# Reading a nanobody interface with superoxide dismutase

The target is superoxide dismutase: MEAWPANIEGVNMAYTAKDFLHLLGKLKGISDKQLEAHFGLYKGYVNKMNEIAEKLAKQDKAAANYSFGEFSELKRREAVAFNGTFLHELYFENLQAKGSPSPKLKKAAEEAFGSWETFVQDMKSSASSTPGWVVATYNKITKKLHTYILFEHHIGLPIGQEIILALDCWEHAFMIDYGTNKGEYLKAFFENINWDVANKRFEKC

The starting binder is a nanobody, numbered sequentially along its chain rather than by an antibody scheme: QVQLVESGGGLVQAGGSLRLSCAASGFTVKYGNMYWYRQAPGKEREWVAAILKGGGRIEYADSVKGRFTISRDNAKNTVYLQMNSLKPEDTAVYYCYVEFEGPYWGQGTQVTVSA

In silico complex, binder last:
């Protein structure tokens, strides 16, 4: 809705954080306390993304220097803040249990992984292999579903991916509820997936 | 390069106090989510406390609430864990951990609480 306010005079393109308060009281095994802490971190990424964009607009680009320039550092951090913002939006959007995997999505998972169950296990095993993100994607180049792990927010995603599910495996996603028990968090995540969202994302592929 | 170096561990009698320090380099601590974890011999590593970036929201594991205090000194780029009313079950290696663009662990500091 208010994702990218436009101004024809070439002024201020600040992004406004989305409101996910509808999730409070609605998840099983993911507490409101955990969600509220996580919303605060998400808003931090939105603020950092806007700050970086604003600072880049003011940079003397002729003074760029790989080792010592503010412009160069801002460019290196730009993707971190951007993906930190939008991966969290994708994650919150695919929460609040609803629907079931569509026949089309199930068939795609069977074609790519051999069975739906193997696809789910691949995601869980991938989650054990990263302290960052697991994404299930449709790869527009291979024409298949894939899973990928991301380190940080911006490392590990191949080109040509459409994200179907985002699973936050950072400690901030679960440590209040589960401490180090990522396995119990993963059970809760899968019980709370909004499949209507995942199905709609896949339909656009 | 992000590095975390813990210090302040040692041997203390039950009921005593210790303050652990986590000196950070390669980033500014207020921009990271900073945590303490601990691991007793033969047990899984468990979360103890967190101080989150920005406004500094603080959370504790139930087992230490009211006895331990996490804090951050931005001028020294250091996170602390003040441990009061120590019990033998607090005996563990204590690890500092940060989420800052990536995950980073310290090497740990031993805390031993004698009866």
């Amino acid at each position: 809705m208010e994702a990218w306010p436009a101004n024809i005079e070439g002024v201020n393109m600040a992004y406004t954080a989305k409101d996910f308060l509808h999730l409070l009281g609605k998840l099983k095994g993911i507490s409101d306390k955990q969600l509220e802490a996580h919303f605060g971190l998400y808003k931090g990424y939105v603020n950092k993304m806007n700050e970086i964009a604003e600072k880049l607009a003011k940079q003397d680009k002729a003074a760029a220097n790989y080792s010592f320039g503010e412009f160069s550092e801002l460019k290196r951090r730009e993707a971190v803040a951007f993906n930190g913002t939008f991966l969290h939006e994708l994650y919150f959007e695919n929460l609040q249990a609803k629907g079931s995997p569509s026949p089309k999505l199930k068939k795609a998972a069977e074609e790519a992984f051999g069975s739906w169950e193997t696809f789910v296990q691949d995601m869980k095993s991938s989650a054990s292999s990263t302290p960052g993100w697991v994404v299930a994607t449709y790869n527009k180049i291979t024409k298949k579903l894939h899973t990928y792990i991301l380190f940080e927010h911006h490392i590990g995603l191949p080109i040509g991916q459409e994200i179907i599910l985002a699973l936050d495996c950072w400690e901030h996603a679960f440590m209040i509820d589960y401490g180090t028990n990522k396995g119990e968090y993963l059970k809760a995540f899968f019980e709370n997936i909004n499949w209507d969202v995942a199905n709609k994302r896949f339909e656009k592929c | 390069q992000v590095q975390l170096v813990e210090s302040g561990g040692g041997l203390v009698q039950a009921g005593g106090s210790l303050r652990l320090s986590c000196a950070a380099s390669g980033f500014t601590v207020k921009y990271g989510n900073m945590y303490w974890y601990r691991q007793a011999p033969g047990k899984e590593r468990e979360w103890v406390a967190a101080i989150l970036k920005g406004g500094g929201r603080i959370e504790y594991a139930d087992s230490v609430k009211g006895r331990f205090t996490i804090s951050r000194d931005n001028a020294k780029n250091t996170v602390y864990l003040q441990m009061n009313s120590l019990k033998p079950e607090d005996t563990a290696v204590y690890y500092c951990y940060v989420e800052f663009e990536g995950p980073y662990w310290g090497q740990g500091t031993q805390v031993t609480v004698s009866a």

Every structure here, and every verdict on whether binding rises, falls or holds, is computed rather than measured.

## L52H

Is L52H harmful or helpful to the complex with the target?

Prediction: Harmful. In the starting design, Leu52 of the binder's CDR2 loop only grazes the target's Ala37 and Met175. With histidine there, the model cannot place the binder reliably, so there are no new contacts to inspect. One plausible reading is that a polar ring suits these nonpolar neighbours poorly. The starting design remains the running best.

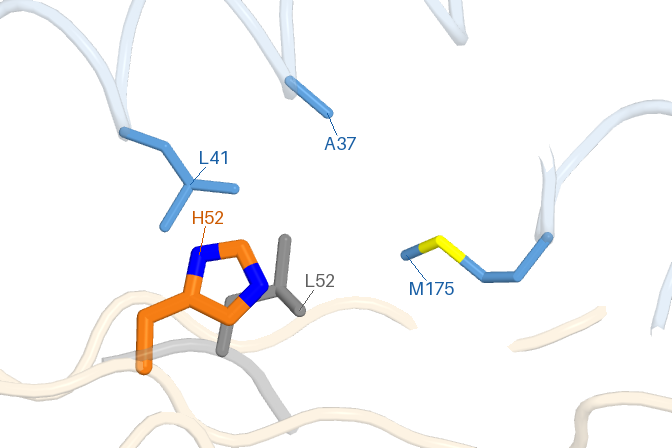
L52H near the target's Ala37, Leu41 and Met175, with the old side chain gray, the new one orange and target residues blue. Each close-up shows one of several predicted models, with close polar atoms joined by dashes; the text goes by what most predictions agree on, which may be fewer bonds.

## Y35H

Suppose we can afford only mutants that improve binding. Does Y35H qualify?

Prediction: It doesn't; binding goes down. The binder's Tyr35, in CDR1, rests against the target's Met175, and a broad aromatic ring is a natural partner for methionine. Histidine is smaller and more polar, but this mutant also has no dependable modelled pose, so we cannot trace the decline to a particular contact. We keep Tyr35.

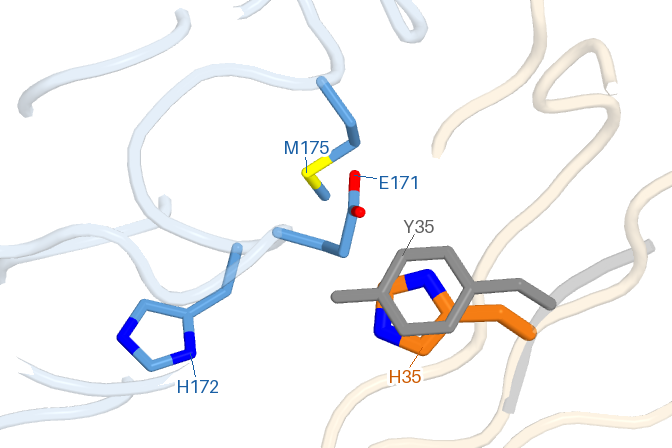
Y35H beside the target's Glu171, His172 and Met175.

## P103S

How does P103S change binding to the target?

Prediction: It boosts binding. Pro103, in the binder's CDR3, lies against the target's loop residues Pro131 and Trp170. Serine keeps only the contact with Pro131. Elsewhere, the binder's Asn33 leaves the target's Leu41, and its Glu59 no longer rests on the target's Lys33.

Lost contacts hardly explain a gain. Proline restricts the backbone, so serine may let CDR3 settle more comfortably, though that is conjecture. P103S becomes the running best.

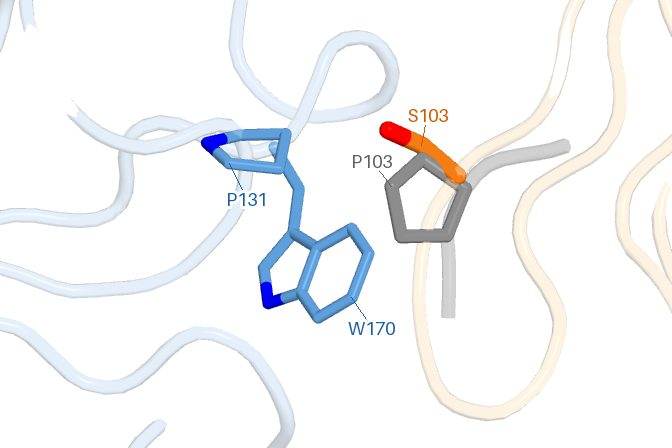
P103S with the target's Pro131 and Trp170.

## K53Y

Does K53Y improve complementarity at the interface?

Prediction: Yes, binding improves. In the running best, Lys53 of the binder's CDR2 touches the target's Leu41 and Tyr45 and hydrogen bonds to the latter. Tyrosine gives up that bond and the Leu41 contact, lying instead against Tyr45 and Lys48 along the same target helix. The binder's Tyr31 also gains contact and a hydrogen bond with the target's Glu73, while its Arg57 reaches the target's Gly40.

An aromatic ring can cover both a neighbouring ring and the hydrocarbon stem of a lysine. That, along with removing a positive charge near the target's Lys48, may account for the gain. K53Y is carried forward.

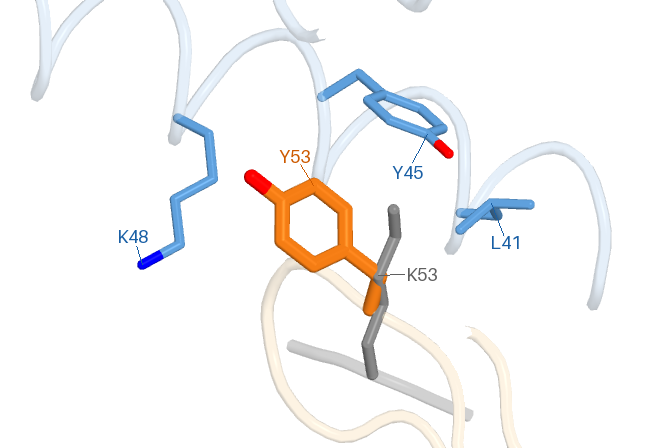
K53Y among the target's Leu41, Tyr45 and Lys48.

## Y53V

Does Y53V help or harm the complex?

Prediction: It harms it. The binder's Tyr53 spans the target's Tyr45 and Lys48, whereas the short valine touches Leu41 and Tyr45 and misses Lys48. Hydrogen bonds also disappear elsewhere: from the binder's Tyr31 to the target's Glu73, and from the binder's Asn33 and Tyr35 to the target's His172.

Valine is uncharged too, so removing lysine's charge is probably not the whole story of Tyr53. The ring's reach and flat face seem to matter. The running best keeps tyrosine.

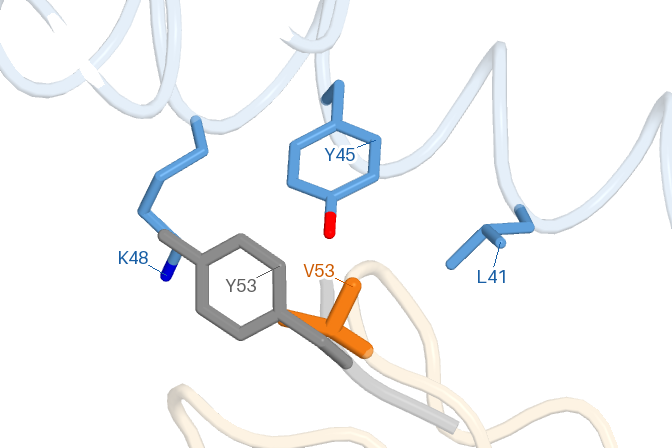
Y53V with the target's Leu41, Tyr45 and Lys48.

## R57H

If only better binding earns a place in the budget, does R57H earn one?

Prediction: It doesn't; binding is about flat. Arg57, in the binder's CDR2, lies over the target's Ala37 and Gly40, and histidine retains only Gly40. The binder's Tyr35 also loses its hydrogen bond to the backbone of the target's His172, and its Glu99 loses contact with the target's Glu171.

Arginine forms no salt bridge here, which may be why its charge is dispensable. Histidine offers no predicted advantage, so Arg57 stays in the running best.

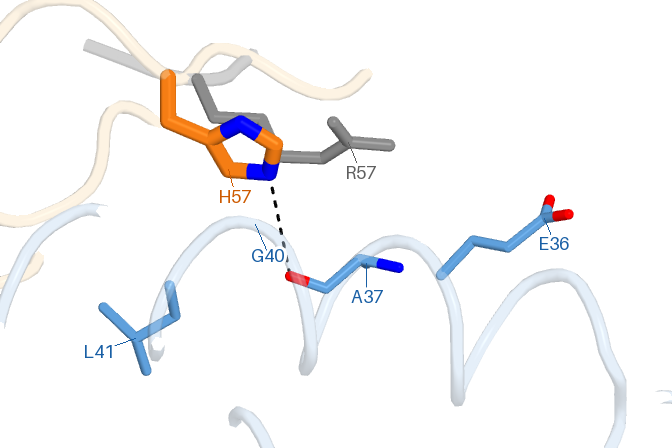
R57H near the target's Glu36, Ala37, Gly40 and Leu41.

## L52W

Briefly, what does L52W do to binding?

Prediction: It boosts binding greatly. In the running best, the binder's Leu52 rests only on the target's Leu41. Tryptophan keeps that contact and extends to Ala37, His172 and Met175, bridging separate helical stretches of the target. There are costs: the binder's Asn33 loses its hydrogen bond to the target's His172, and the binder's Tyr35 and Glu99 lose contact with the target's Met175 and Glu171, respectively.

The likely explanation is a roomy, mostly nonpolar hollow that leucine underfills. Histidine fared badly at this position, so a ring alone is not enough; tryptophan brings both size and hydrophobic surface. L52W joins the running best.

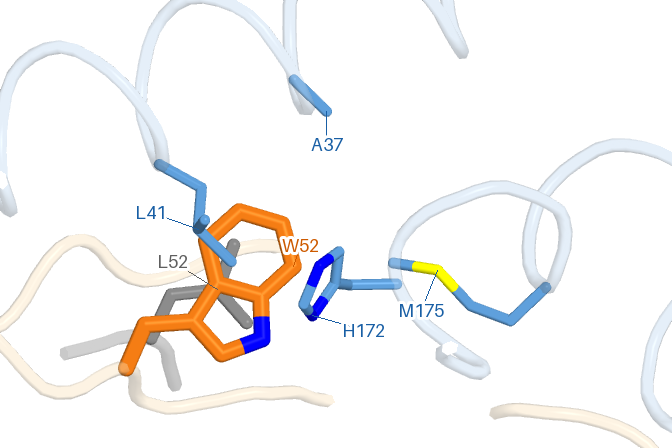
L52W amid the target's Ala37, Leu41, His172 and Met175.

## F100L

Does F100L make the two surfaces a better match?

Prediction: No, binding worsens sharply. Phe100, in the binder's CDR3, only brushes the target's Arg77, Glu152 and Trp170. Leucine settles against Arg77, and the whole binder shifts. Its Glu101 gains a salt bridge with the target's Arg77, but its Tyr31 loses contact with both Arg77 and Glu73, including the hydrogen bond to Glu73.

A residue with little direct contact can still matter. The aromatic ring may support the loop shape that positions the binder, and a new salt bridge does not appear to make up for the shift. We keep Phe100.

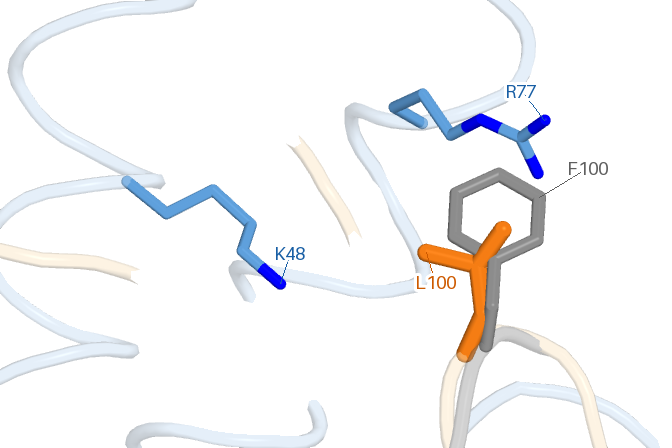
F100L near the target's Lys48 and Arg77, with the old binder laid onto the new pose.

## R57Q + F100Y

Taken together, are R57Q + F100Y harmful or helpful?

Prediction: Helpful. Just before this change, the binder's Arg57 touches only the target's Gly40. Glutamine keeps that contact and hydrogen bonds to the target's backbone at Ala37 and Leu41. In CDR3, Tyr100 skims the target's Arg77, Glu152 and Trp170 much as phenylalanine does. The binder's Tyr35 also regains the target's Met175.

Glycine leaves a helix backbone accessible, and glutamine's amide can both donate and accept hydrogen bonds. That is an attractive explanation, but neither change is tested alone, so the credit belongs to the pair. Both enter the running best.

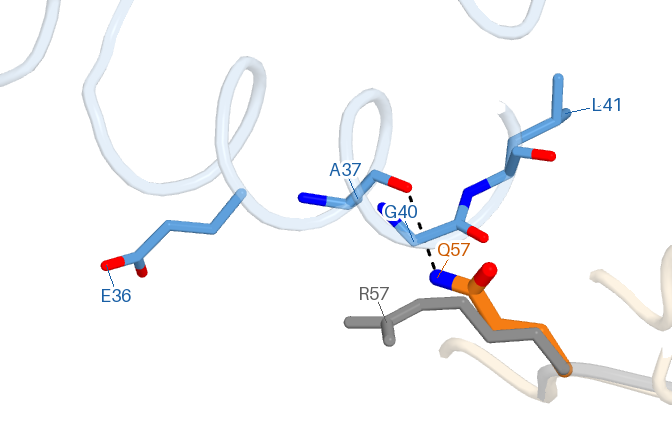
R57Q beside the target's Glu36, Ala37, Gly40 and Leu41.

## Y35N + Y97S

We can pay only for improved binding. Does Y35N + Y97S make the cut?

Prediction: It doesn't; binding is roughly unchanged. The binder's Tyr35 touches the target's His172 and Met175 and hydrogen bonds to the His172 backbone, while Tyr97, in CDR3, leans on the target's Glu171. Neither smaller replacement keeps a steady contact with the target. Meanwhile, the binder's framework residue Tyr37 picks up Met175.

That new contact may partly compensate. In this combination, at least, both tyrosines can go at little predicted cost. With nothing gained, the running best retains them.

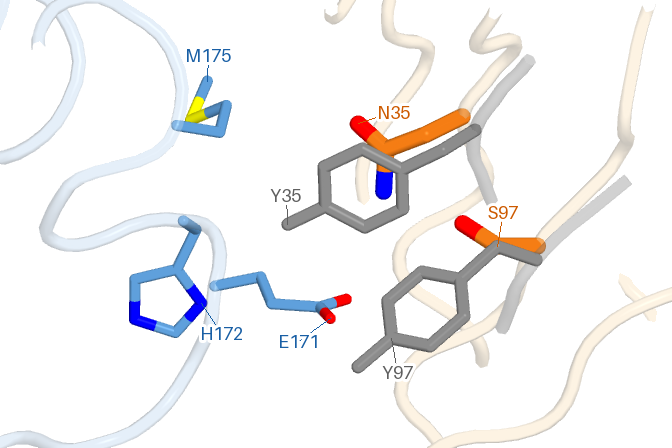
Y35N + Y97S with the target's Glu171, His172 and Met175.

## W52F + Q57R

In short, how does W52F + Q57R affect binding?

Prediction: It erodes binding. Phenylalanine at the binder's position 52 keeps tryptophan's contacts with the target's Leu41, His172 and Met175 but falls short of Ala37. Arginine at position 57 still touches the target's Gly40 but lacks glutamine's hydrogen bonds to the backbone of Ala37 and Leu41.

Both changes remove contacts with the same target helix, and we cannot divide the blame between them. Trp52 and Gln57 stay.

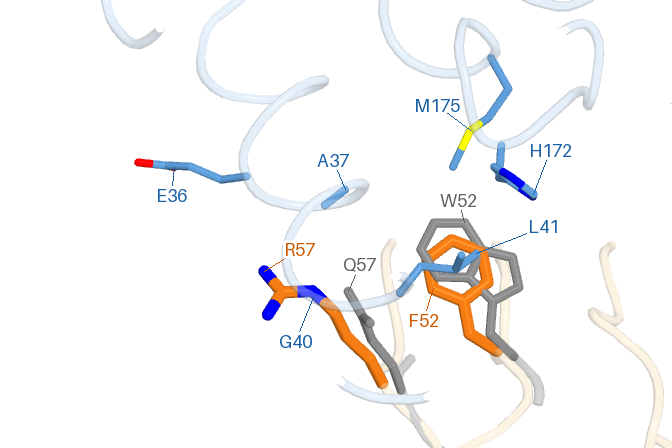
W52F + Q57R among the target's Glu36, Ala37, Gly40, Leu41, His172 and Met175.

## Y31N

Is the interface more complementary with Y31N?

Prediction: No, binding is about the same. Tyr31, in the binder's CDR1, lies against the target's Glu73 and Arg77 and hydrogen bonds to Glu73. The shorter asparagine retains only the contact with Arg77.

A hydrogen bond to a charged surface residue competes with water and may be worth little overall. This also cautions us against blaming the declines with Y53V and F100L on that bond alone. The running best keeps Tyr31.

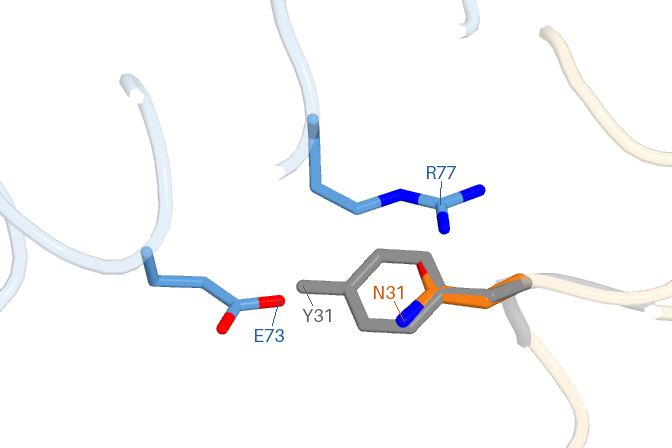
Y31N next to the target's Glu73 and Arg77.

## Y35R

Is the complex helped or harmed by Y35R?

Prediction: Harmed, and severely. Arginine at the binder's position 35 keeps the contact with the target's Met175 and forms a salt bridge with Glu171, but loses tyrosine's contact and backbone hydrogen bond with His172. The binder's Tyr31 and Gln57 also lose hydrogen bonds, to the target's Glu73 and Leu41 backbone respectively.

Since asparagine is tolerated here alongside Y97S, losing tyrosine's contacts seems an insufficient explanation. More likely, a long, charged side chain is costly to bury and disturbs its neighbours. Tyr35 stays.

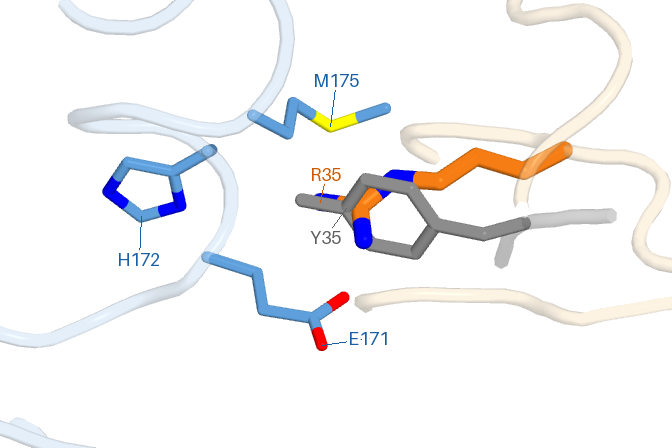
Y35R with the target's Glu171, His172 and Met175.

## E99Q

On a budget reserved for gains in binding, does E99Q qualify?

Prediction: It doesn't; binding drops. Glu99, in the binder's CDR3, touches the target's Trp170 and His172 and hydrogen bonds to the His172 side chain and the backbone of Glu171 and His172. Glutamine touches Trp170 and Glu171 and bonds to the backbone of Pro131 and Glu171, abandoning His172.

The binder's Asn33 gains a hydrogen bond to the target's His172, while its Tyr35 and Tyr97 gain interactions with Glu171. However, the binder's Tyr53 leaves the target's Lys48, Ser103 leaves Pro131, and Gly102 loses its backbone pairing with the target's Phe151.

A carboxylate accepts hydrogen bonds at both oxygens, whereas an amide replaces one with a donor. This site appears to prefer the acceptors, and Glu99 is retained.

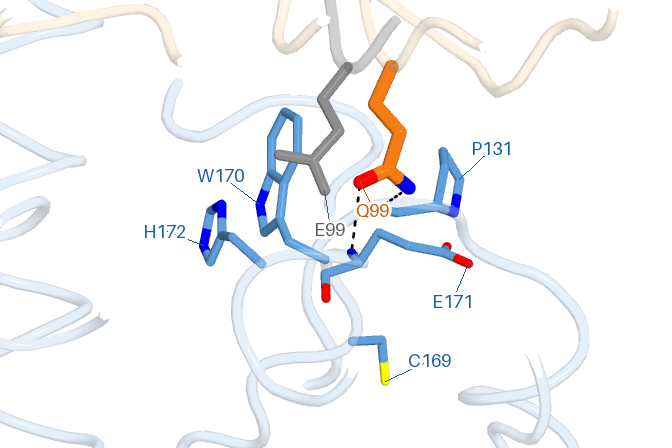
E99Q among the target's Pro131, Cys169, Trp170, Glu171 and His172.

## E99W

Put simply, what happens to binding with E99W?

Prediction: It erodes drastically. Glutamate's hydrogen bonds to the target's Glu171 and His172 give way to a complex with no trustworthy modelled pose. Tryptophan cannot reproduce a carboxylate's accepting pattern and is probably too bulky for the site, although no reliable contacts confirm this. The running best keeps Glu99.

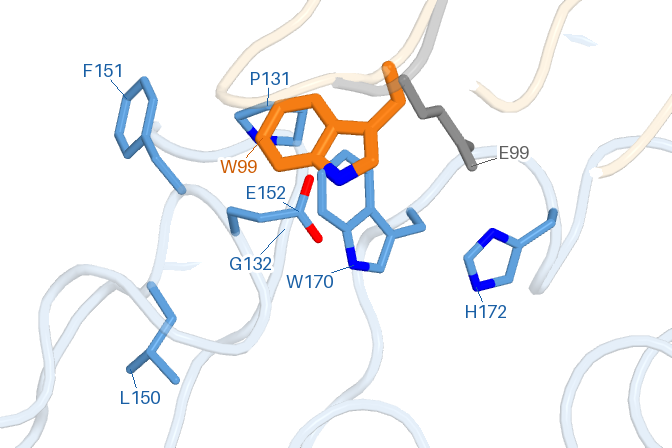
E99W laid onto the earlier design's pose, with the target's Pro131, Gly132, Leu150, Phe151, Glu152, Trp170 and His172.

## The resulting design

The best design overall carries L52W + K53Y + R57Q + F100Y + P103S. It is predicted to bind far better than the starting nanobody, and its interface is modelled with confidence.

Its sequence is: QVQLVESGGGLVQAGGSLRLSCAASGFTVKYGNMYWYRQAPGKEREWVAAIWYGGGQIEYADSVKGRFTISRDNAKNTVYLQMNSLKPEDTAVYYCYVEYEGSYWGQGTQVTVSA

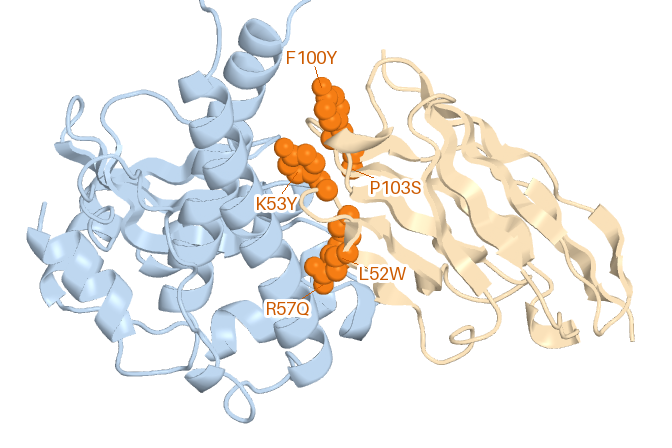
The whole final complex, with the target pale blue, the binder pale orange and the side chains that differ from the start as orange spheres.

## What does this target want from a binder?

In CDR2, the predictions favor large aromatic side chains. Trp52 fills the space bounded by the target's Ala37, Leu41, His172 and Met175, and Tyr53 reaches across the target's Tyr45 and Lys48. Gln57 offers a neutral amide to the helix backbone near the target's Gly40, though its benefit is seen only together with Tyr100.

In CDR3, they favor a carboxylate at position 99 to bond with the target's Glu171 and His172, an aromatic ring at 100, and serine over proline at 103. The binder's Glu101 and Gly102 hydrogen bond through their backbone to the target's Glu152 and Phe151. Framework residues complete the modelled interface, including Trp47 against the target's Met175 and Ile176, and Asp62 in a salt bridge with the target's Lys33, but these go untested. The binder's Tyr31 appears more negotiable, as do Tyr35 and Tyr97 when replaced together by small polar residues.

The predictions argue against histidine at the binder's position 52, valine at 53, histidine or arginine at 35, leucine at 100, and glutamine or tryptophan at 99. Above all, they favor filling the nonpolar hollow while preserving glutamate's hydrogen bonds, and they give no reason to trade the surrounding fit for a new salt bridge.